Designing a Minibinder for a Primase/Polymerase-Like Protein

The target is a bifunctional DNA primase/polymerase-like protein from Kitasatospora viridis, or possibly one domain of it. Its binding site combines a short strand, neighboring loops and a helix with both hydrophobic and acidic side chains.

Target sequence: MPGPESPQARLDLLMGSVAAGFPLAPAAHPAGHRCSCDRVGCPAPARHPLSFAWQSQATTDPEQLTRWLTRDPLANFITATGRAHDVLDVPAEAGRLALARLAELGVEGPVAAVGEDRYLFFTATRGTPEDEDEFWSSELDSHPDSMSEHPGLRWHCRGSYTLLPPAALPDGTEVRWLHGPEHPLPEPLRVLDVLTDACTEVGAVAEEQWLIG

Starting binder, 63 residues: MKKIKNISIIYRKNDKLYEFYIRIIFEDDGSYDVYVAAPVDGIPKDVNYILYLILKIIKTLVR

The predicted pose of the binder on its target:
Amino acid sequence: MPGPESPQARLDLLMGSVAAGFPLAPAAHPAGHRCSCDRVGCPAPARHPLSFAWQSQATTDPEQLTRWLTRDPLANFITATGRAHDVLDVPAEAGRLALARLAELGVEGPVAAVGEDRYLFFTATRGTPEDEDEFWSSELDSHPDSMSEHPGLRWHCRGSYTLLPPAALPDGTEVRWLHGPEHPLPEPLRVLDVLTDACTEVGAVAEEQWLIG
Amino acid sequence: MKKIKNISIIYRKNDKLYEFYIRIIFEDDGSYDVYVAAPVDGIPKDVNYILYLILKIIKTLVR
Repeated sequence: MPGPESPQARLDLLMGSVAAGFPLAPAAHPAGHRCSCDRVGCPAPARHPLSFAWQSQATTDPEQLTRWLTRDPLANFITATGRAHDVLDVPAEAGRLALARLAELGVEGPVAAVGEDRYLFFTATRGTPEDEDEFWSSELDSHPDSMSEHPGLRWHCRGSYTLLPPAALPDGTEVRWLHGPEHPLPEPLRVLDVLTDACTEVGAVAEEQWLIG
Repeated sequence: MKKIKNISIIYRKNDKLYEFYIRIIFEDDGSYDVYVAAPVDGIPKDVNYILYLILKIIKTLVR
């Protein structure tokens, strides 16, 4: 099903996210095949917050959400990560495998799809520092060796955001819930192996097929 | 199956995007190599929690 069909349906879905405690702020939306922000060369059409102060603007206040949608019924919304939740963002193929496996393990949480491109797994937040008695810094190589974009897992923690369903992109892509925001947030470290294994598996299969063909 | 795991952590501040990359390569002898790449433009001062998260990710995945 494509994205929401009516302003009331959009409000209802966004209110579900507010009720789940996901702080949100207005984002740009599609304007034809372009971004509503009207910036020359917008690098993230319809996928970025409208305000530089999006972190402090982000709220779970349902009256504020209603005011935003009354003023701009077409607005997309971002959710600020690292406060109530994080998002583990994987290629859609990996997401489909992982979702089936997490269902078998009974650790399903909210999951959104960005068209056929990415799946967004909502989790509890782990971006907050705690006392650390184990030290790994001597094993880290801070020199960049492989700086290509990678189709693996992207972790959105404090200081990041993602689009919140329902959302629309200029190419017609819809951002939609596969598993709604009412589901409990799993611990991200509990699901990390499943997600990263799925990413590795789909990457290995794609490479193998290329070599054979 | 390839035994390479790739993770990035996304941080946004003042309309800038910073990506931290982790690659873990598991060798056949049970050993592993960890590669971490921080943003070339510098590391924002308020990201100590990201370094902590990186360590937790590595520790979890190499168990």

The binder's first strand pairs through its backbone with target Leu153, Trp155 and Gly159, while its helix lies against target Trp136, Trp155 and Leu192. All structures and outcomes here are computed predictions, with no affinity measured. Each step modifies the best design so far, called the incumbent.

Step 1. For Asn6→Asp with Val40→Leu, predicted binding moves sharply downward. Binder Asn6, in the first strand, shares a backbone hydrogen bond with target Leu153, whereas loop residue Val40 has no steady contact. The variant cannot be placed reliably on the target. Aspartate could make the same backbone bond, so its charge may suit this acidic target poorly, though Leu40 could also be responsible. The incumbent stays.

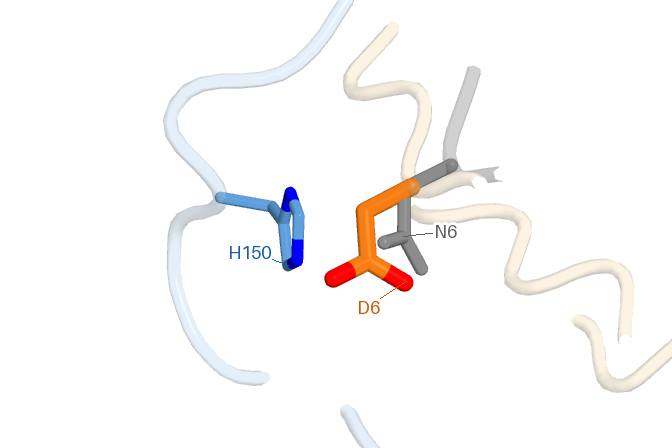
Asn6→Asp near target His150, overlaid on the incumbent's pose, with the old side chain gray, the new one orange and target residues blue. These views use one predicted model apiece and draw its polar contacts as dashes; the discussion ignores those that don't recur across predictions.

Step 2. As a result of Arg23→Val and Tyr52→Trp, predicted affinity decreases greatly. Binder Arg23, in the second strand, only grazes target Ser146 and His150, and helical Tyr52 grazes target Asp131 and Glu132. No dependable binding mode emerges for the variant. Such light contacts do not explain the loss, and the pair is discarded.

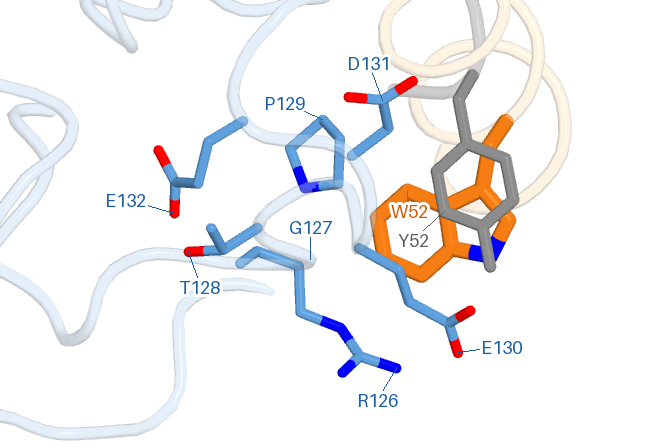
Tyr52→Trp beside the target segment from Arg126 to Glu132.

Step 3. The variant with Val34→Tyr and Leu55→Lys is predicted to bind more tightly than the incumbent. In the binder's third strand, Val34 has no steady contact, but the longer tyrosine hydrogen-bonds to target Glu139. In the helix, Lys55 rests against target Trp136 as leucine does, presumably through its hydrocarbon stem, while bringing a positive charge to an acidic loop. Binder Ala38 also gains a backbone bond with target Asp141, and binder Tyr49 and Tyr52 gain contacts with target Cys157 and Pro129, respectively. Either replacement may account for the improvement, and both are carried forward.

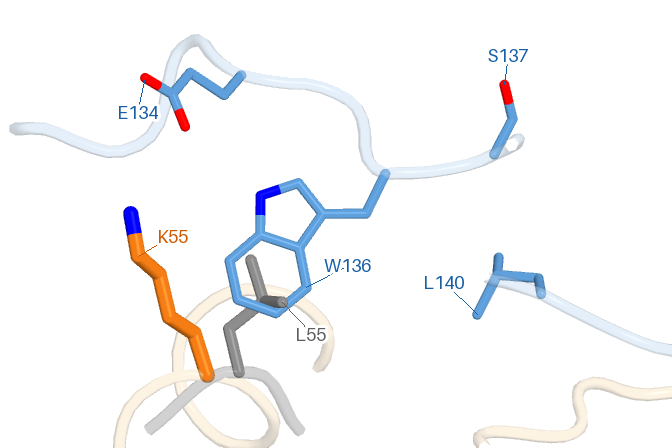
Leu55→Lys with target Glu134, Trp136, Ser137 and Leu140.

Step 4. It seems that Lys5→Ile with Glu19→Gln is highly unfavorable to predicted binding. Binder Lys5, in the first strand, forms salt bridges with Asp193 and Asp197 on the target helix and hydrogen-bonds to target Thr196. Glu19, in the binder's second strand, merely brushes target Ser148. The variant's placement is uncertain. Isoleucine can supply neither charge nor a side-chain hydrogen bond, making it the likelier cause. Neither replacement is kept.

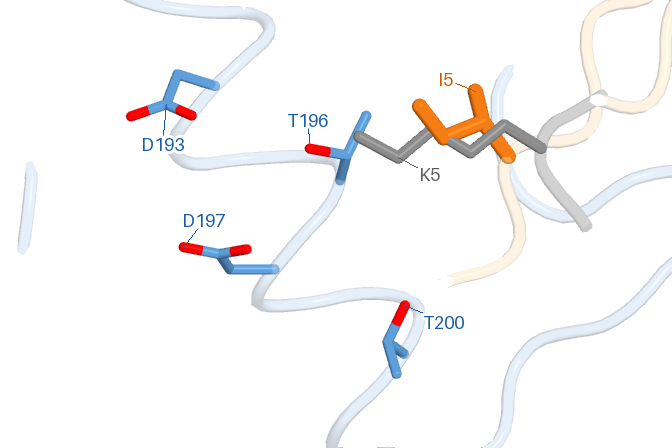
Lys5→Ile facing target Asp193, Thr196, Asp197 and Thr200.

Step 5. The variant Asn6→Gln shows a predicted affinity gain. Binder Asn6 touches target His150 and pairs with the backbone of target Leu153. Glutamine instead hydrogen-bonds to the backbone of target Met147 and His150 and lies against Met147 and Val205. Binder Ile4 also reaches target Val205, while binder Tyr49 and Leu53 lose contact with target Pro129 and Cys157, respectively. This replacement is made alone, so the credit is its own: one extra methylene probably lets the neutral amide reach the loop backbone. Gln6 joins the incumbent.

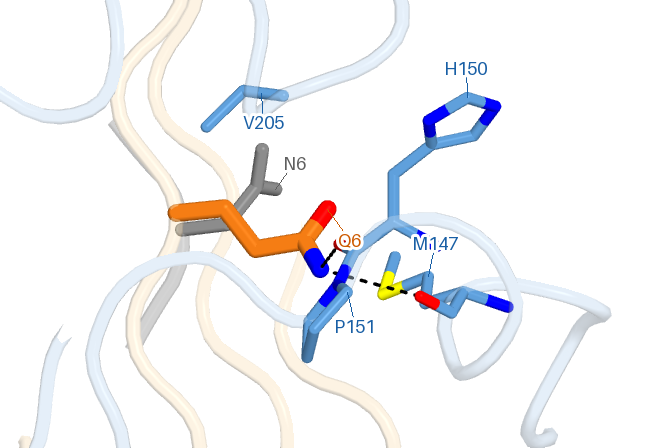
Asn6→Gln among target Met147, His150, Pro151 and Val205.

Step 6. By the calculation, Arg12→Asn with Asn48→Pro appears to compromise binding severely. Binder Arg12, in the first strand, pairs with the backbone of target Gly159 and rests against target Tyr161. Helical Asn48 has no steady contact. The variant finds no well-defined position. Asparagine may be too short to reach the aromatic ring, and proline, lacking an amide hydrogen, may disturb the helix. The incumbent is retained.

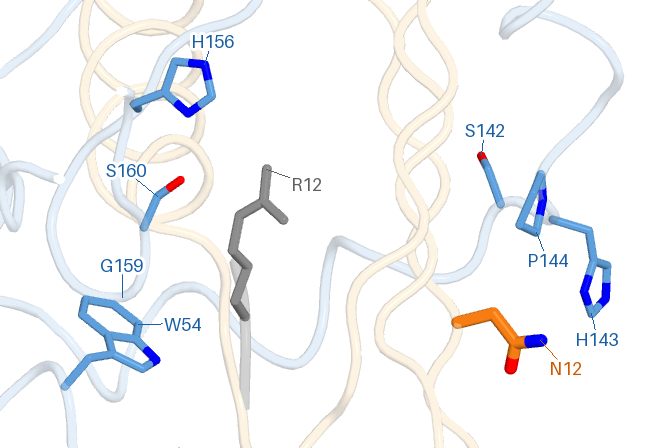
Arg12→Asn overlaid on the incumbent's pose, near target Trp54, His156, Gly159 and Ser160.

Step 7. For Arg12→Lys with Tyr49→Phe, the direction of predicted binding is steeply downward. Lysine preserves the charge at binder position 12 but lacks the flat guanidinium group that may suit target Tyr161. Phenylalanine preserves the ring of binder Tyr49, which meets target Gly127 and Arg158 from the helix, but cannot hydrogen-bond to the Arg158 backbone. Although both replacements are conservative, no trustworthy complex results. Their effects cannot be separated, and both are dropped.

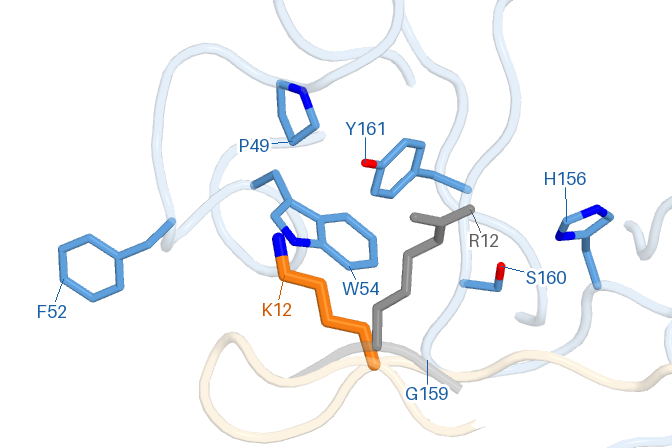
Arg12→Lys overlaid on the incumbent's pose, with target Phe52, Trp54, Ser160 and Tyr161.

Step 8. With Gln6→Met and Ser8→Ile, predicted affinity decreases greatly. Binder Met6 touches target Met147 and His150 and pairs with the Leu153 backbone, but loses glutamine's hydrogen bonds to the loop. Binder Ile8 keeps serine's backbone bonds to target Leu153 and Trp155 and adds contact with Arg154. Elsewhere, binder Ile4 leaves target Val205, and binder Tyr49 trades its hydrogen bond to target Arg158 for contact with Pro129. The result is consistent with a need for the amide at position 6, although the bulkier Ile8 may contribute. The pair is rejected.

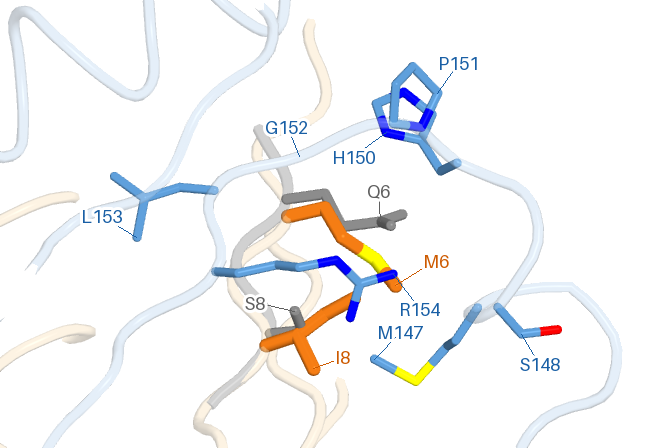
Gln6→Met and Ser8→Ile beside target Met147, His150, Leu153 and Arg154.

Step 9. The variant with Ala38→Ser and Asn48→Lys is expected to bind far less tightly than the incumbent. In a binder loop, Ala38 sits against target Leu140, whereas serine only skims target Asp141, Ser142 and His143. Lys48, in the binder helix, gains a contact with target Phe135 that asparagine lacks. Binder Ile7 reaches target Leu192, and binder Thr60 leaves target Leu189. A plausible inference is that losing alanine's nonpolar contact outweighs the additions. The incumbent stands.

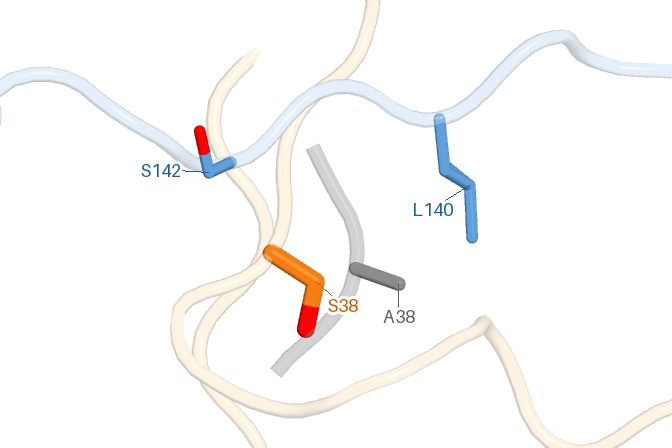
Ala38→Ser near target Leu140 and Ser142.

Step 10. It seems that Pro44→Ile with Ile50→Phe is favorable to predicted binding. Binder loop position 44 has no steady contact before or after. In the helix, Ile50 only brushes target Cys157, while the larger phenylalanine lies against both Cys157 and Arg158. Binder Gln6 now hydrogen-bonds to the backbone of target Pro151 and Ala206, and binder Glu19 gains a backbone bond to target His143. Binder Ile10 and Tyr21 lose contact with target Ser160 and Met147, respectively. Binder Tyr49 loses its hydrogen bond to target Arg158, so that bond seems dispensable here. The new ring offers the simplest explanation, but Ile44 could act through loop shape. Both are carried forward.

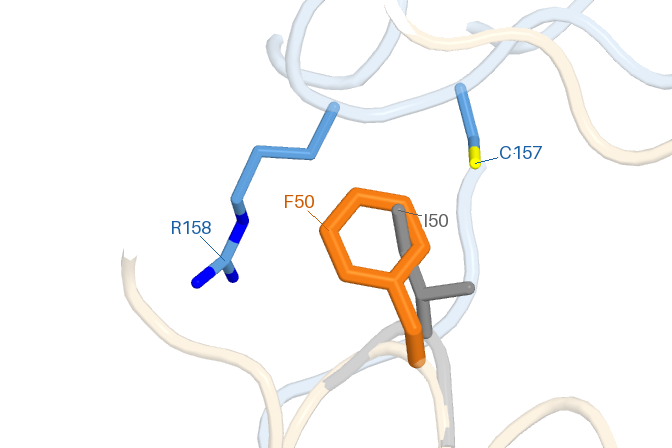
Ile50→Phe with target Cys157 and Arg158.

Step 11. The variant Tyr18→Lys with Tyr34→Gly shows a large predicted affinity loss. Binder Tyr18, in the second strand, contacts target Asp145, and Tyr34 by now only grazes target Trp136. The variant has no convincing docked arrangement. These modest contacts explain little, but removing two rings and putting flexible glycine in a strand may destabilize the binder's sheet. Both tyrosines remain.

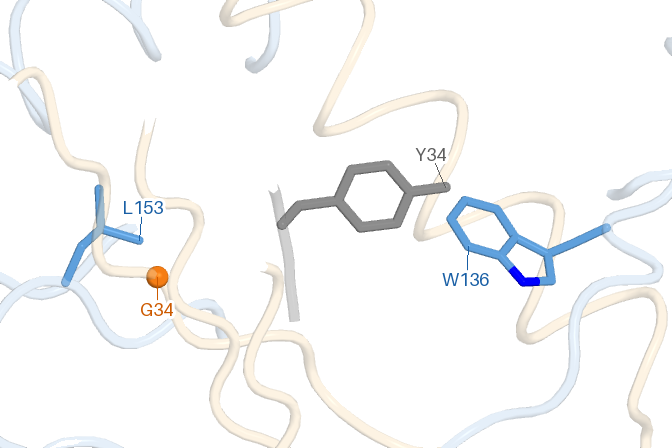
Tyr34→Gly overlaid on the incumbent's pose, near target Trp136 and Leu153.

Step 12. In the model, Ala38→Gly with Leu61→Gln appears to compromise binding greatly. Binder Ala38 touches target Leu140 and shares backbone bonds with Asp141 and His143, whereas glycine just brushes His143 and Pro144. On the binder helix, Gln61 replaces leucine's contacts with target Leu192 and Asp193 by a hydrogen bond to Asp197. The binder shifts: its Ile7 and Leu53 reach target Leu192 and Leu189, but its Gln6 loses the bonds to target Pro151 and Ala206. Giving up two nonpolar contacts may loosen the fit. The incumbent is unchanged.

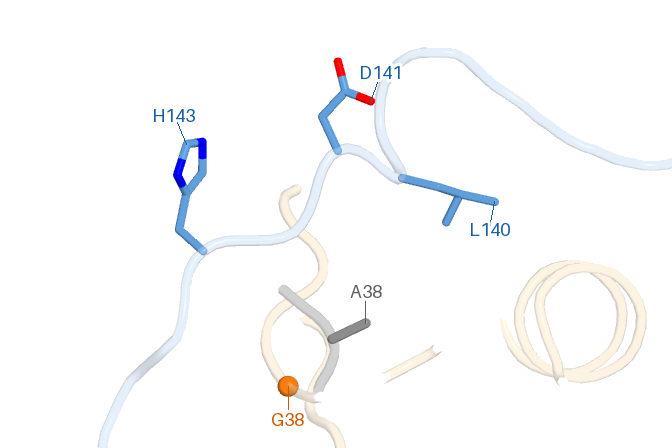
Ala38→Gly beside target Leu140, Asp141 and His143.

Step 13. For Ile10→Tyr with Tyr11→Gln, predicted binding falls steeply. Both positions lie in the binder's first strand. Ile10 fits against target Glu149, Arg154 and His156 and pairs with the Trp155 backbone, while Tyr11 covers target Gly159. The variant's position is unresolved. Tyrosine may crowd the space at position 10, and glutamine offers no broad ring to cover the glycine. Neither is adopted.

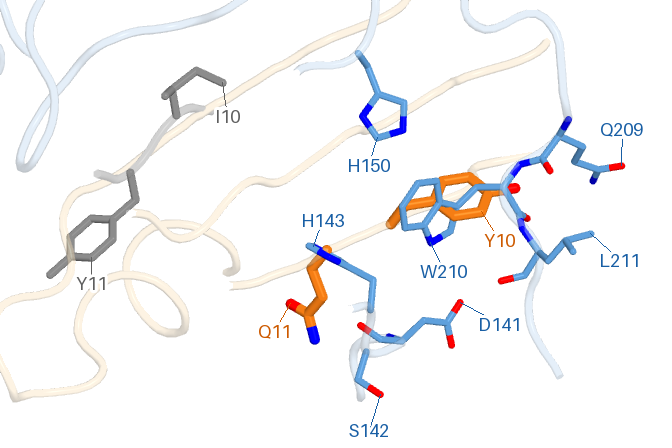
Ile10→Tyr and Tyr11→Gln overlaid on the incumbent's pose, with target Asp141, His143, His150 and Trp210.

Step 14. As a result of Lys5→Ser and Tyr49→Ala, expected affinity decreases sharply. Serine cannot reproduce the salt bridges from binder Lys5 to target Asp193 and Asp197, and alanine removes the ring that binder Tyr49 lays against target Cys157 and Arg158. No reliable complex is obtained. As in step 4, a loss accompanies removal of the charge at position 5, though again with a second replacement present. The incumbent stays.

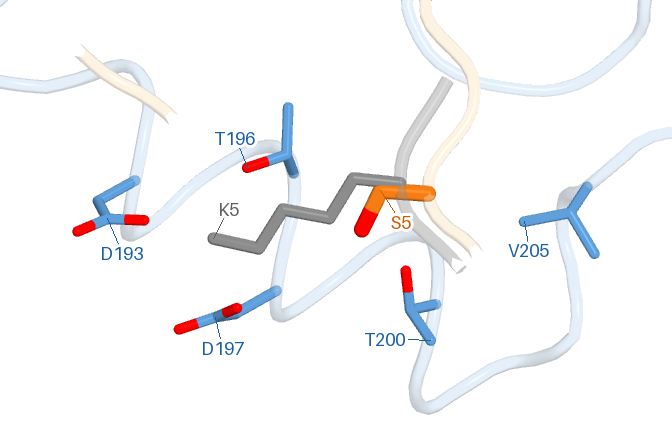
Lys5→Ser overlaid on the incumbent's pose, facing target Asp193, Thr196 and Asp197.

Step 15. The Ile9→Ser variant is predicted to bind much less tightly than the incumbent. Binder Ile9, in the first strand, makes only glancing contact with target Trp155 and Cys157, yet this single replacement leaves the binder without a clear placement. Isoleucine favors strand structure and probably supports the binder's core, so its role may be to hold the pairing strand in shape. Ile9 is kept.

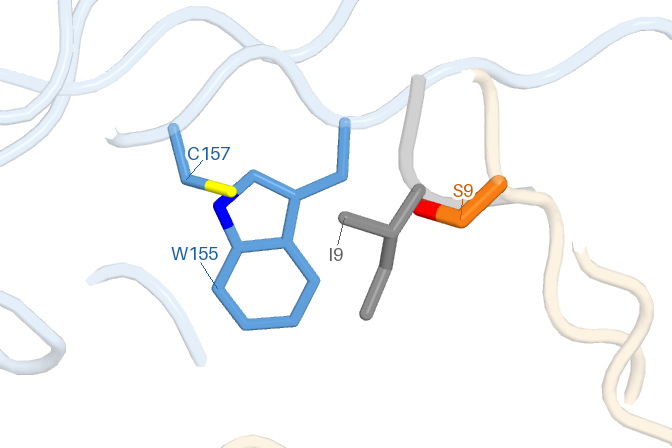
Ile9→Ser near target Trp155 and Cys157.

The best design is the product of step 10, carrying Asn6→Gln, Val34→Tyr, Pro44→Ile, Ile50→Phe and Leu55→Lys. It is predicted to bind far better than the starting design, with a confidently modelled interface.

Final binder: MKKIKQISIIYRKNDKLYEFYIRIIFEDDGSYDYYVAAPVDGIIKDVNYFLYLIKKIIKTLVR

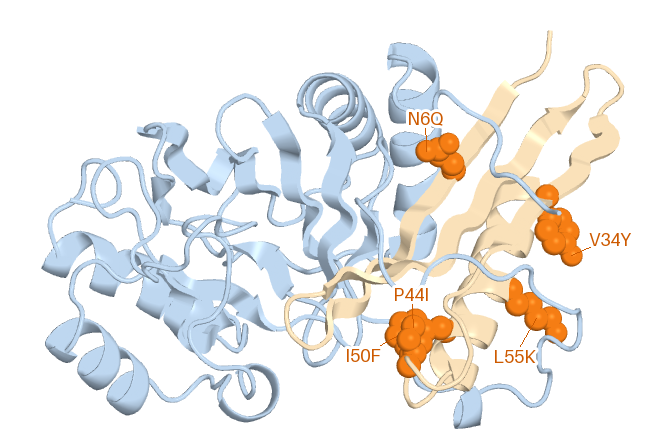
The final complex, with the target pale blue, the binder pale orange and side chains that differ from the start as orange spheres.

The predictions favor a binder whose first strand pairs with target Leu153, Trp155 and Gly159 through binder Ser8, Ile10 and Arg12. Along that strand they favor a positive charge at position 5 for target Asp193 and Asp197, a long neutral amide at 6 for the loop backbones, branched hydrophobic residues at 9 and 10, a ring at 11 and arginine at 12. Alanine at binder position 38 suits target Leu140. On the binder helix, the favored arrangement has aromatic residues at 49 and 50 against target Cys157 and Arg158, lysine at 55 against Trp136 and bridging to Glu134, and hydrophobic residues at 53, 57 and 61 over Trp155 and Leu192.

The predictions disfavor removing the charge at binder position 5, aspartate or methionine at 6, serine or glycine at 38, and stripping hydrophobic bulk from the strands, even where it scarcely meets the target. Only the effects of Gln6 and Ser9 are isolated, so the other preferences remain inferences from paired replacements and modelled contacts.